# Nanobody mutations against a DUF4440 protein

The target is a DUF4440 domain-containing protein from Actinomycetota.

Target sequence: MTRSIEERLQALEDRLEIIELEATYARSFDERDGETWSSLFTADGVYQSRPVGDAPPLTFVQGRSALQAFCTDAAFAGIHFLHLPQLAFDGDRATARIHLEFHGDYAEDAGAPRLAMRGFYDVAYRRIEGSWLIAHRVTTAFDREQTTVLGYPTASALPAS

Starting nanobody, numbered sequentially along the chain: QVQLQESGGGLVQPGGSLRLSCAASGFIFSNRDMYWVRQAPEKGLEWVSTIDGLFGLIYYKDSVKGRFTVSRDNAKNTLYLQMNSLKPEDAAQYYCATAENKGGKKIKYRGQGTQVTVSS

The predicted pose of the binder on its target:
Amino acid sequence: MTRSIEERLQALEDRLEIIELEATYARSFDERDGETWSSLFTADGVYQSRPVGDAPPLTFVQGRSALQAFCTDAAFAGIHFLHLPQLAFDGDRATARIHLEFHGDYAEDAGAPRLAMRGFYDVAYRRIEGSWLIAHRVTTAFDREQTTVLGYPTASALPAS
Amino acid sequence: QVQLQESGGGLVQPGGSLRLSCAASGFIFSNRDMYWVRQAPEKGLEWVSTIDGLFGLIYYKDSVKGRFTVSRDNAKNTLYLQMNSLKPEDAAQYYCATAENKGGKKIKYRGQGTQVTVSS
Repeated sequence: MTRSIEERLQALEDRLEIIELEATYARSFDERDGETWSSLFTADGVYQSRPVGDAPPLTFVQGRSALQAFCTDAAFAGIHFLHLPQLAFDGDRATARIHLEFHGDYAEDAGAPRLAMRGFYDVAYRRIEGSWLIAHRVTTAFDREQTTVLGYPTASALPAS
Repeated sequence: QVQLQESGGGLVQPGGSLRLSCAASGFIFSNRDMYWVRQAPEKGLEWVSTIDGLFGLIYYKDSVKGRFTVSRDNAKNTLYLQMNSLKPEDAAQYYCATAENKGGKKIKYRGQGTQVTVSS
């Protein structure tokens, strides 16, 4: 065995903690529980859309106060379906790509079509004071008509730093 | 308080172009879905475009896709609708709009609108 039992248990606990964090992410957002949802992020954590070229992202939210308001005041009536994260660990850092669907509604009296988003998150996590938290989350929609890049993007949208 | 003001309408010939502006205050785009809607005389509101706040997506009604483009200027809190290749059926009062409550099922706020007229 190349690792101690304690090291193996810690690795399993870290993985399970992030899986539970992602379940809480989906539930708390869909419930508009901004306090819980924002607490999943680091103090300066970022949620954003994937930028197109050099343009700034169309959605960009940073910091727990802004994240809390973003979730609490969300305009969508919808639900997240998150798939299992594919995790990579490096000490107190981790990354994942997480495929998702989101099904929601726009204003009905405007005649807008329903939202059926397909895509993925690229997520950076940090372990801070014994807890795993989201440091940076980038959403990429894979919709060929609106925001889809050519083919499936293999490179992470996470910033280098 | 949410305030919206449209401008940039006018009279154009078929095939012409107009650029509408929507000056917004009292909220940030990332917190709400925004809509461009239009209304011809004696007709209901017709959806033209949506910009969503959660994923940063922009959607268009099929009949305007490729001719209309939504954009924004974050420094000026302004939403734009660039309308090219205008047709007589595009003539309407144009509004930018948003819903207030969570789950945004109905439009609650819109401006006074701006008239687009396409001469025949």

Every structure and binding outcome here comes from computation rather than measurement.

## CDR2 and CDR3

Is the F55H, G104W design expected to keep, gain or lose binding relative to the start? Binder F55 lies against target L100, F102, L115, M117 and T139, while binder G104 shares a backbone hydrogen bond with target A75.

Prediction: Likely to lose binding, so the start remains the current lead. H55 hydrogen-bonds to target H80 but leaves L100 and L115, and binder W104 finds no lasting partner. Histidine may be too polar for this hydrophobic patch, though either mutation could be responsible.

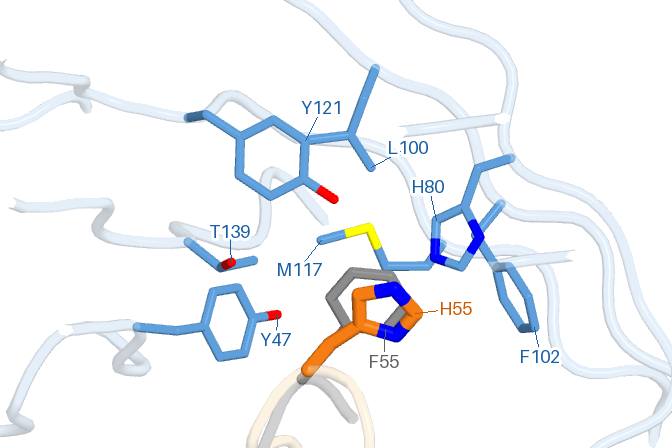
F55H near target H80, L100, F102 and M117, with the old side chain gray, the new one orange and target residues blue. Dashes in these pictures mark polar contacts in a single prediction; the discussion ignores those that don't recur across predictions.

Does L54M make a stronger or weaker binder than the current lead? Binder L54 nestles among target F29, Y47, F70, F76 and F102.

Prediction: Neither, about on par, and the lead stays. Methionine keeps the target's phenylalanines and a backbone hydrogen bond to its Y47, but stops resting against that tyrosine. This aromatic pocket seems to accept either aliphatic side chain.

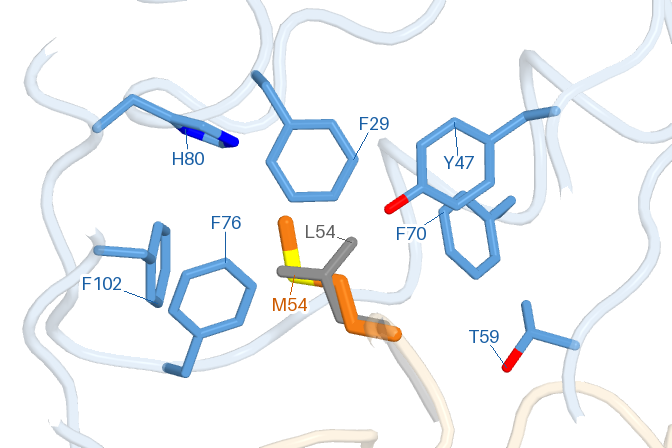
L54M among target F29, Y47, F70, F76 and F102.

Is K102D with K105R a gain, a loss or neutral for binding? Binder K102 grazes target R32, T72, A74 and A75, and binder K105 pairs its backbone with that of target E108.

Prediction: Neutral, and neither is kept. R105 adds salt bridges to target D105 and E108, while binder D102 only brushes target R32. The new charge pairs may do little more than repay the cost of shedding water.

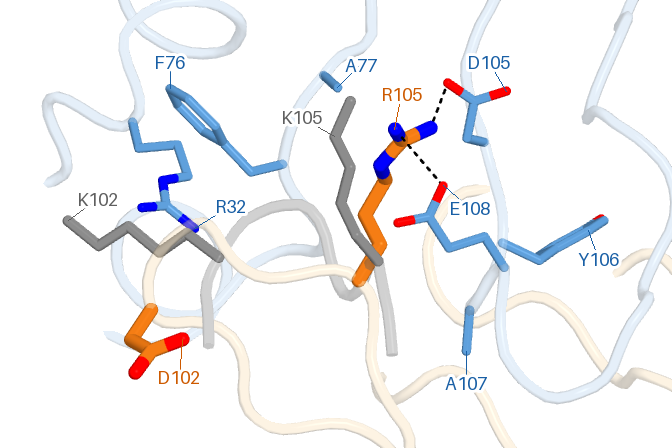
K105R and K102D with target R32, D105 and E108.

## CDR1 and its neighbouring loops

Should N31H with R32H keep, gain or lose binding? In CDR1, binder N31 just reaches target F70, and binder R32 has no consistent contact.

Prediction: Likely to gain binding, and this design becomes the current lead. H31 settles against target V61, A66 and F70, while binder H32 stays unengaged. Binder Y35 and V37 also meet target E108. A ring covering the nonpolar patch plausibly helps, but the two mutations are not tested apart.

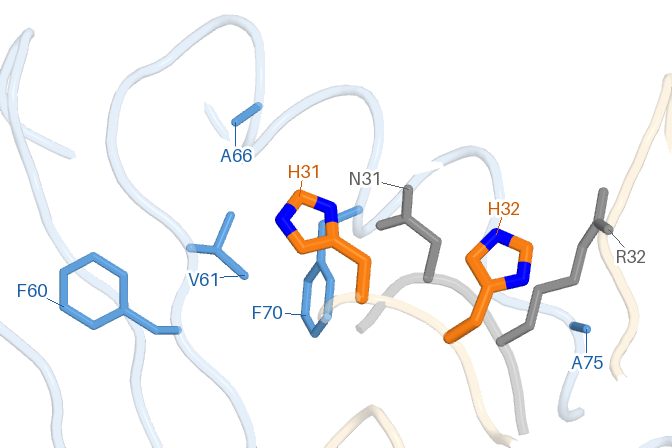
N31H and R32H with target V61, A66 and F70.

Is the G53A, N101G design stronger or weaker than the current lead? The backbone of binder G53, in CDR2, bonds to target T59. Binder N101, in CDR3, hydrogen-bonds to the target backbone at T72 and D73.

Prediction: About level, so the lead is unchanged. A53 preserves its bond, whereas G101 only skims the target. A new backbone bond between binder K102 and target A74 may offset those lost.

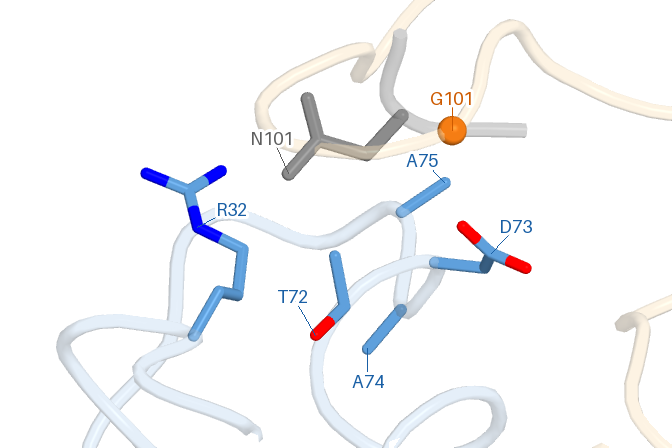
N101G beside target T72, D73, A74 and A75.

Does D52N with G56L count as a gain, a loss or neutral? In CDR2, binder D52 rests on target Y106, and binder G56 lightly touches target S49, L58 and T59.

Prediction: A large loss, and both are dropped. N52 leaves target Y106, binder L56 presses on target L58, and binder F55 loses target L115. Position 56 may need glycine's small size or backbone freedom, although D52N could contribute.

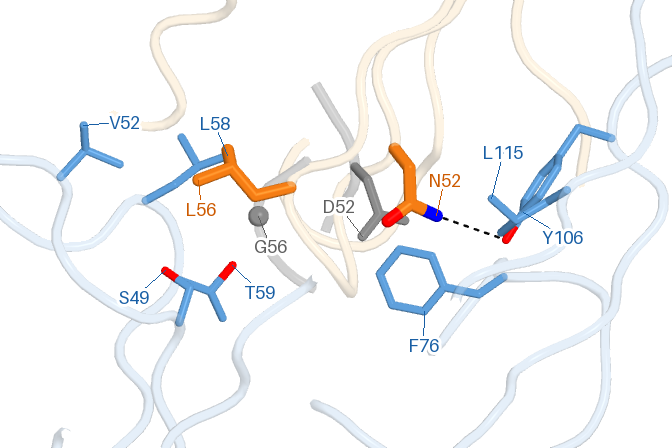
G56L and D52N with target S49, L58, T59 and Y106.

Would S30L keep, gain or lose binding? Binder S30, in CDR1, makes only glancing contact with target L58, T59 and F60.

Prediction: Likely to keep it, without replacing the lead. Leucine merely brushes target L58 and F60, so the position is probably too peripheral to bury a larger side chain.

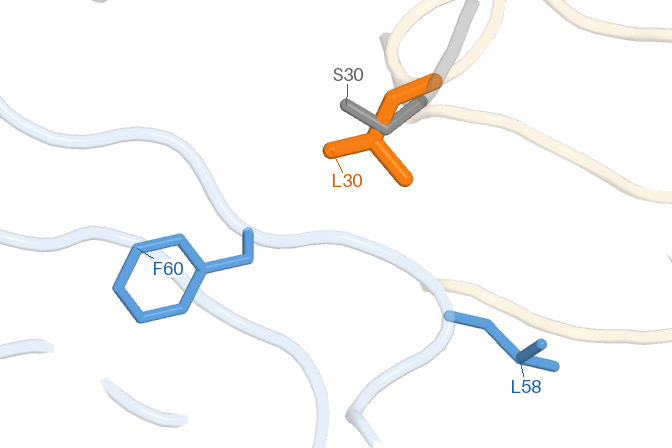
S30L near target L58 and F60.

Do Y35Q and D52V make the binder stronger or weaker? Binder Y35 contacts target Y106 and E108 and hydrogen-bonds to the A107 backbone. Binder D52 also meets target Y106.

Prediction: Neither, and the lead stands. Q35 gives up target Y106 and bonds to the E108 backbone, while binder V52 touches target F76, Y106 and L115. Valine's added nonpolar contact might balance the missing ring.

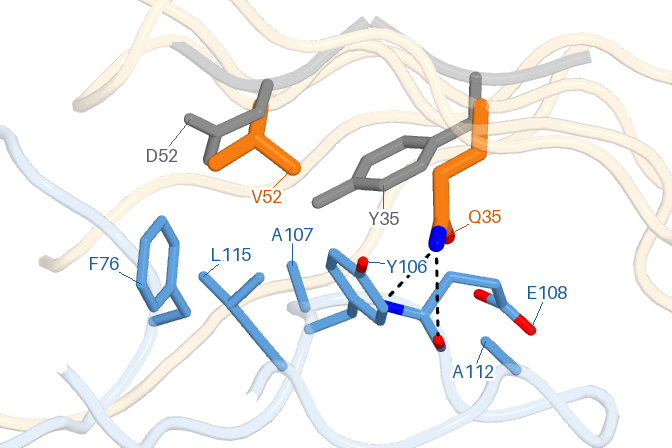
Y35Q and D52V with target F76, Y106, E108 and L115.

Which label fits H31M with G56N: gain, loss or neutral? Binder H31 covers target V61, A66 and F70, and binder G56 passes close to target S49, L58 and T59.

Prediction: A large loss, leaving the lead in place. The variant cannot be placed reliably on the target, so its contacts offer no explanation. The earlier G56L design casts suspicion on losing glycine, without clearing H31M.

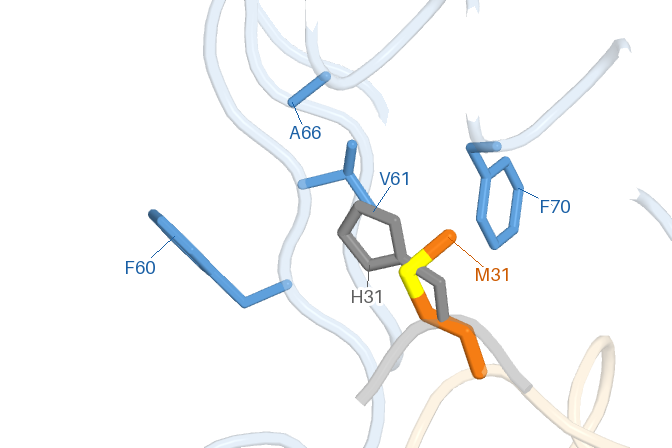
H31M with target F60, V61, A66 and F70.

## Along the target's strands and loops

Is F55M with G56V expected to keep, gain or lose binding? Binder F55 occupies the patch around target L100, F102 and M117, and binder G56 skirts target S49, L58 and T59.

Prediction: Likely to lose a great deal, so neither is carried forward. No dependable binding arrangement emerges. Removing the ring and putting a branched residue next door could each disturb the fit of CDR2.

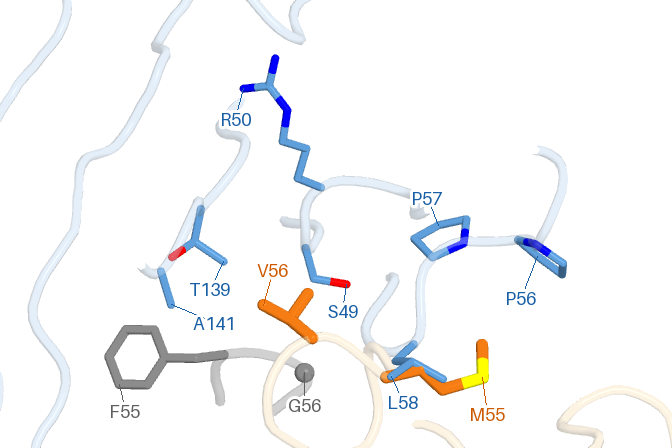
F55M and G56V laid onto the earlier design's pose, with target S49, L58, T139 and A141.

Is the Y35F, G53A design a stronger or weaker binder than the current lead? Binder Y35 lies along target Y106 and E108 and bonds to the A107 backbone. Binder G53 bonds through its backbone to target T59.

Prediction: Stronger, and it becomes the current lead. F35 retains target Y106 and E108 without the hydroxyl's bond, binder A53 keeps target T59, and binder K106 reaches target A75. The contacts do not clearly explain the gain. The hydroxyl may be dispensable and alanine may steady the loop, but neither mutation is isolated.

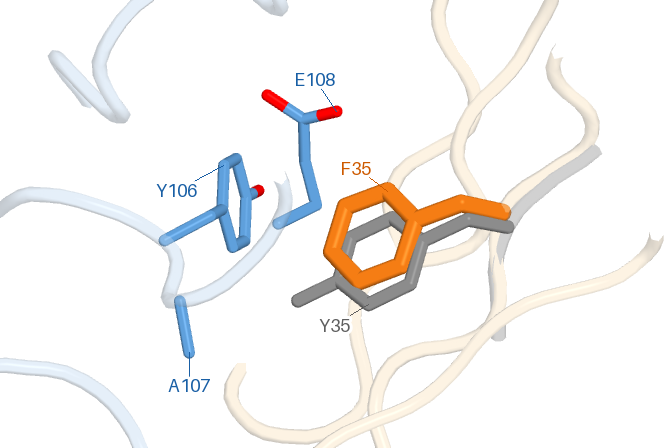
Y35F beside target Y106, A107 and E108.

Is F55T with A99T a gain, a loss or neutral? Binder F55 now contacts target L100, F102, L115, M117, Y121 and T139. Binder A99, in CDR3, grazes target A75 and A107.

Prediction: A large loss, and the lead holds. The modelled complex is too uncertain to assign contacts. Threonine is probably too small and polar to replace the ring, though A99T may share the blame.

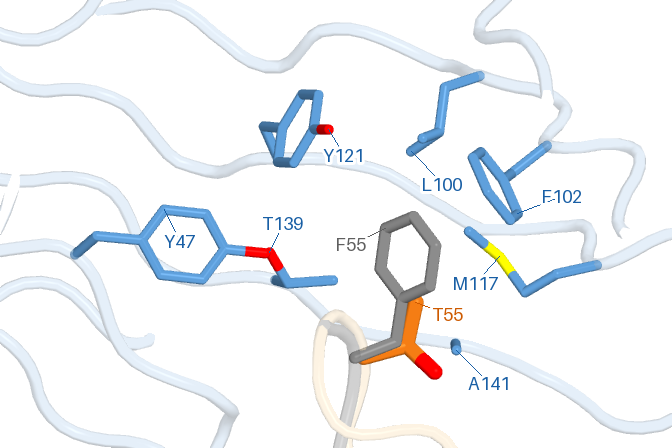
F55T with target L100, F102, M117, Y121 and T139.

Should E100I keep, gain or lose binding? Binder E100, in CDR3, has only faint contact with target A75.

Prediction: Likely to gain binding, making this the current lead. I100 leans on target D73, as binder H32 now does, and binder Y59 regains target Y106. Removing a negative charge near an aspartate may relieve repulsion, while isoleucine supplies surface for packing.

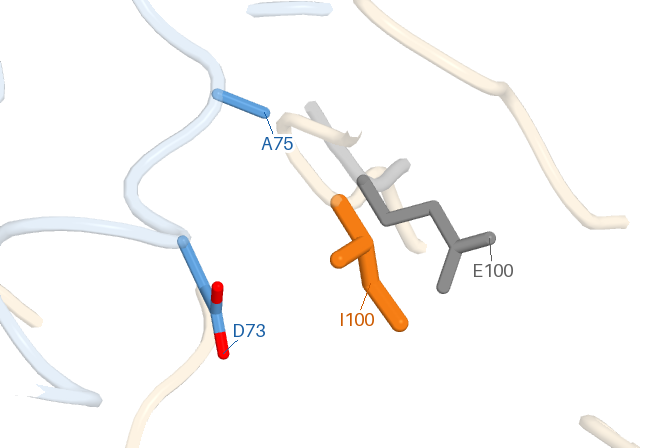
E100I next to target D73 and A75.

## Around target Y106, F70 and M117

Do T50N and A99S give a stronger or weaker binder? Binder T50, in CDR2, sits against target Y106, and binder A99 skims target A75 and A107.

Prediction: About on par, and neither is adopted. Both new side chains touch the target only lightly. A new hydrogen bond from binder N74 to the backbone of target L58 may make up for the looser contact with target Y106.

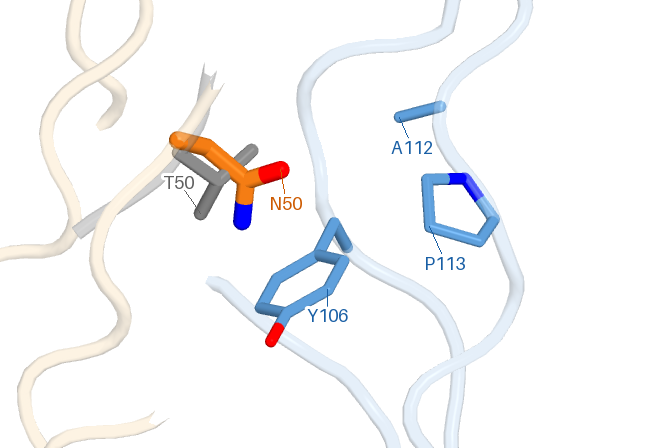
T50N near target Y106, A112 and P113.

Does H31F with D52E amount to a gain, a loss or no change? Binder H31 meets target V61, A66 and F70, while binder D52 both touches and hydrogen-bonds to target Y106.

Prediction: Neutral, so the lead remains. F31 extends to target A69, and binder E52 stays against target Y106 without the hydrogen bond. The effects may cancel, or both may be small.

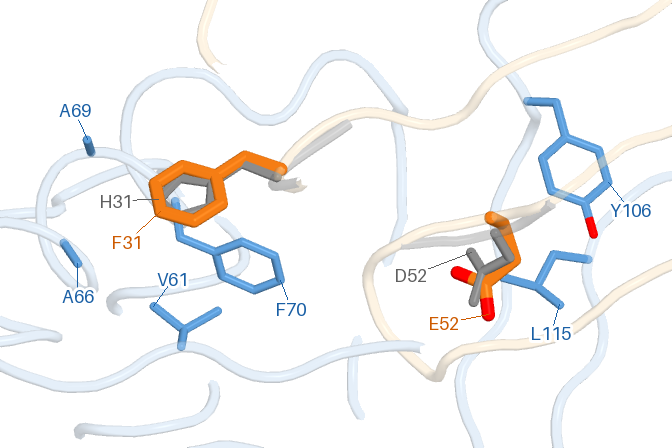
H31F and D52E with target V61, A69, F70 and Y106.

Would H31L alone keep, gain or lose binding? It replaces the binder ring that rests on target V61, A66 and F70.

Prediction: Likely to keep it, and the lead retains histidine. Leucine holds target V61 and F70 and trades A66 for A69, suggesting that this patch does not require a ring.

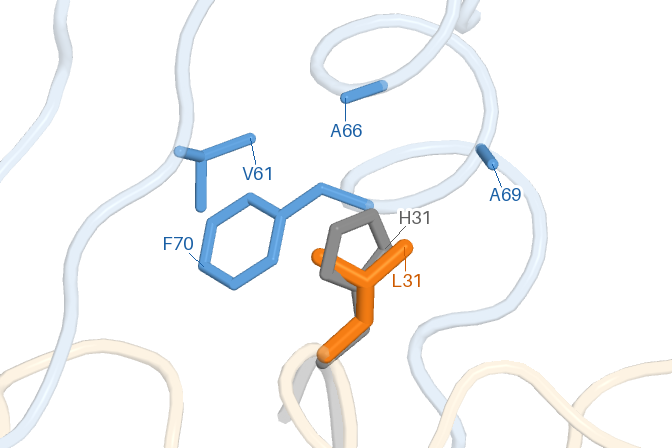
H31L with target V61, A66, A69 and F70.

Is the L57V design stronger or weaker than the current lead? Binder L57, in CDR2, lies against target M117.

Prediction: Neither, and the lead is unchanged. Valine contacts target Q146 instead, and binder Y59 picks up target L115. The leucine's contact appears replaceable.

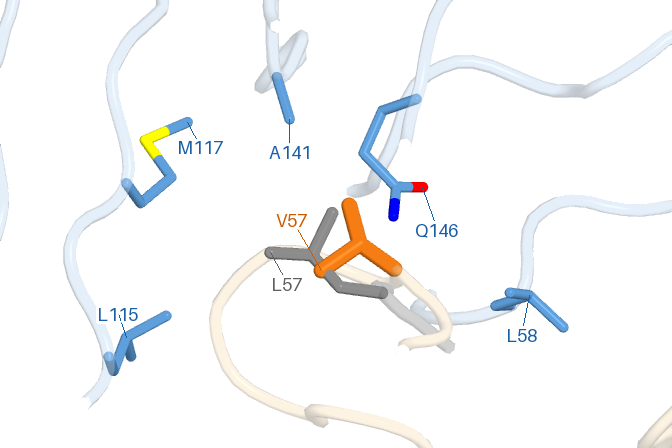
L57V near target L115, M117, A141 and Q146.

Is H31L with D33T a gain, a loss or neutral? In CDR1, binder H31 touches target V61, A66 and F70, and binder D33 touches target Y106.

Prediction: Neutral, and neither is kept. L31 again covers target V61, A69 and F70, while binder T33 maintains contact with target Y106. Since H31L alone fares similarly, the charge at binder position 33 seems unimportant.

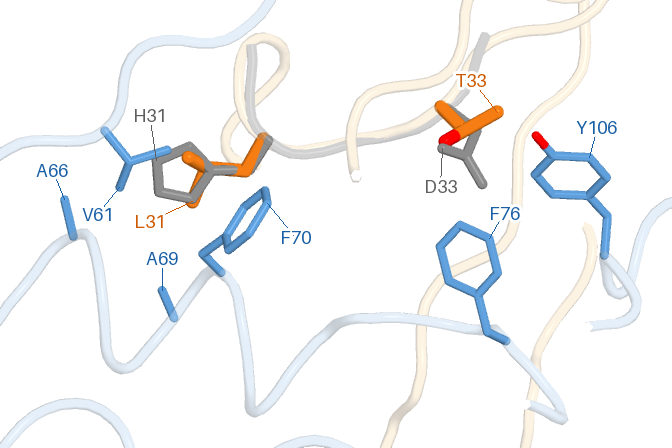
H31L and D33T with target V61, A69, F70 and Y106.

## The whole interface

The best design in this series carries N31H, R32H, Y35F, G53A and E100I. It is predicted to bind far better than the start, with a confidently modelled interface.

Final sequence: QVQLQESGGGLVQPGGSLRLSCAASGFIFSHHDMFWVRQAPEKGLEWVSTIDALFGLIYYKDSVKGRFTVSRDNAKNTLYLQMNSLKPEDAAQYYCATAINKGGKKIKYRGQGTQVTVSS

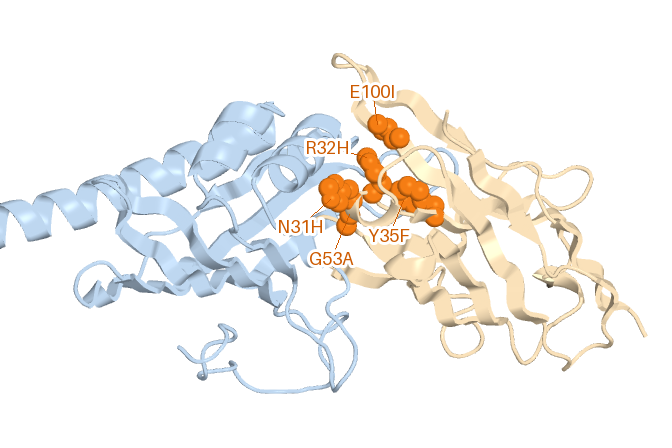
The final complex, with the target pale blue, the binder pale orange and side chains that differ from the start as orange spheres.

The predictions favor a hydrophobic CDR2 tip, with leucine or methionine at binder position 54 in the target's aromatic pocket and phenylalanine at 55 over target L100, F102 and M117. Glycine follows at 56, its backbone bonding to target T59. Binder D33, F35, T50, D52 and Y59 surround target Y106, and several substitutions there are tolerated. Binder W47 lies along target A110 to P113, and binder K65 forms a salt bridge with target E145, though neither position is varied.

Around this core, the predictions favor histidine, leucine or phenylalanine at binder position 31, against target V61 and F70, and isoleucine over glutamate at binder position 100, beside target D73. E100I is the only predicted gain traced to a single mutation, since binder H31 arrives with H32, and F35 with A53.

They argue against replacing binder F55 or G56. Every design that does so loses predicted binding, although each also carries a second mutation. Extra salt bridges from CDR3 and a larger side chain at binder position 30 bring no predicted benefit.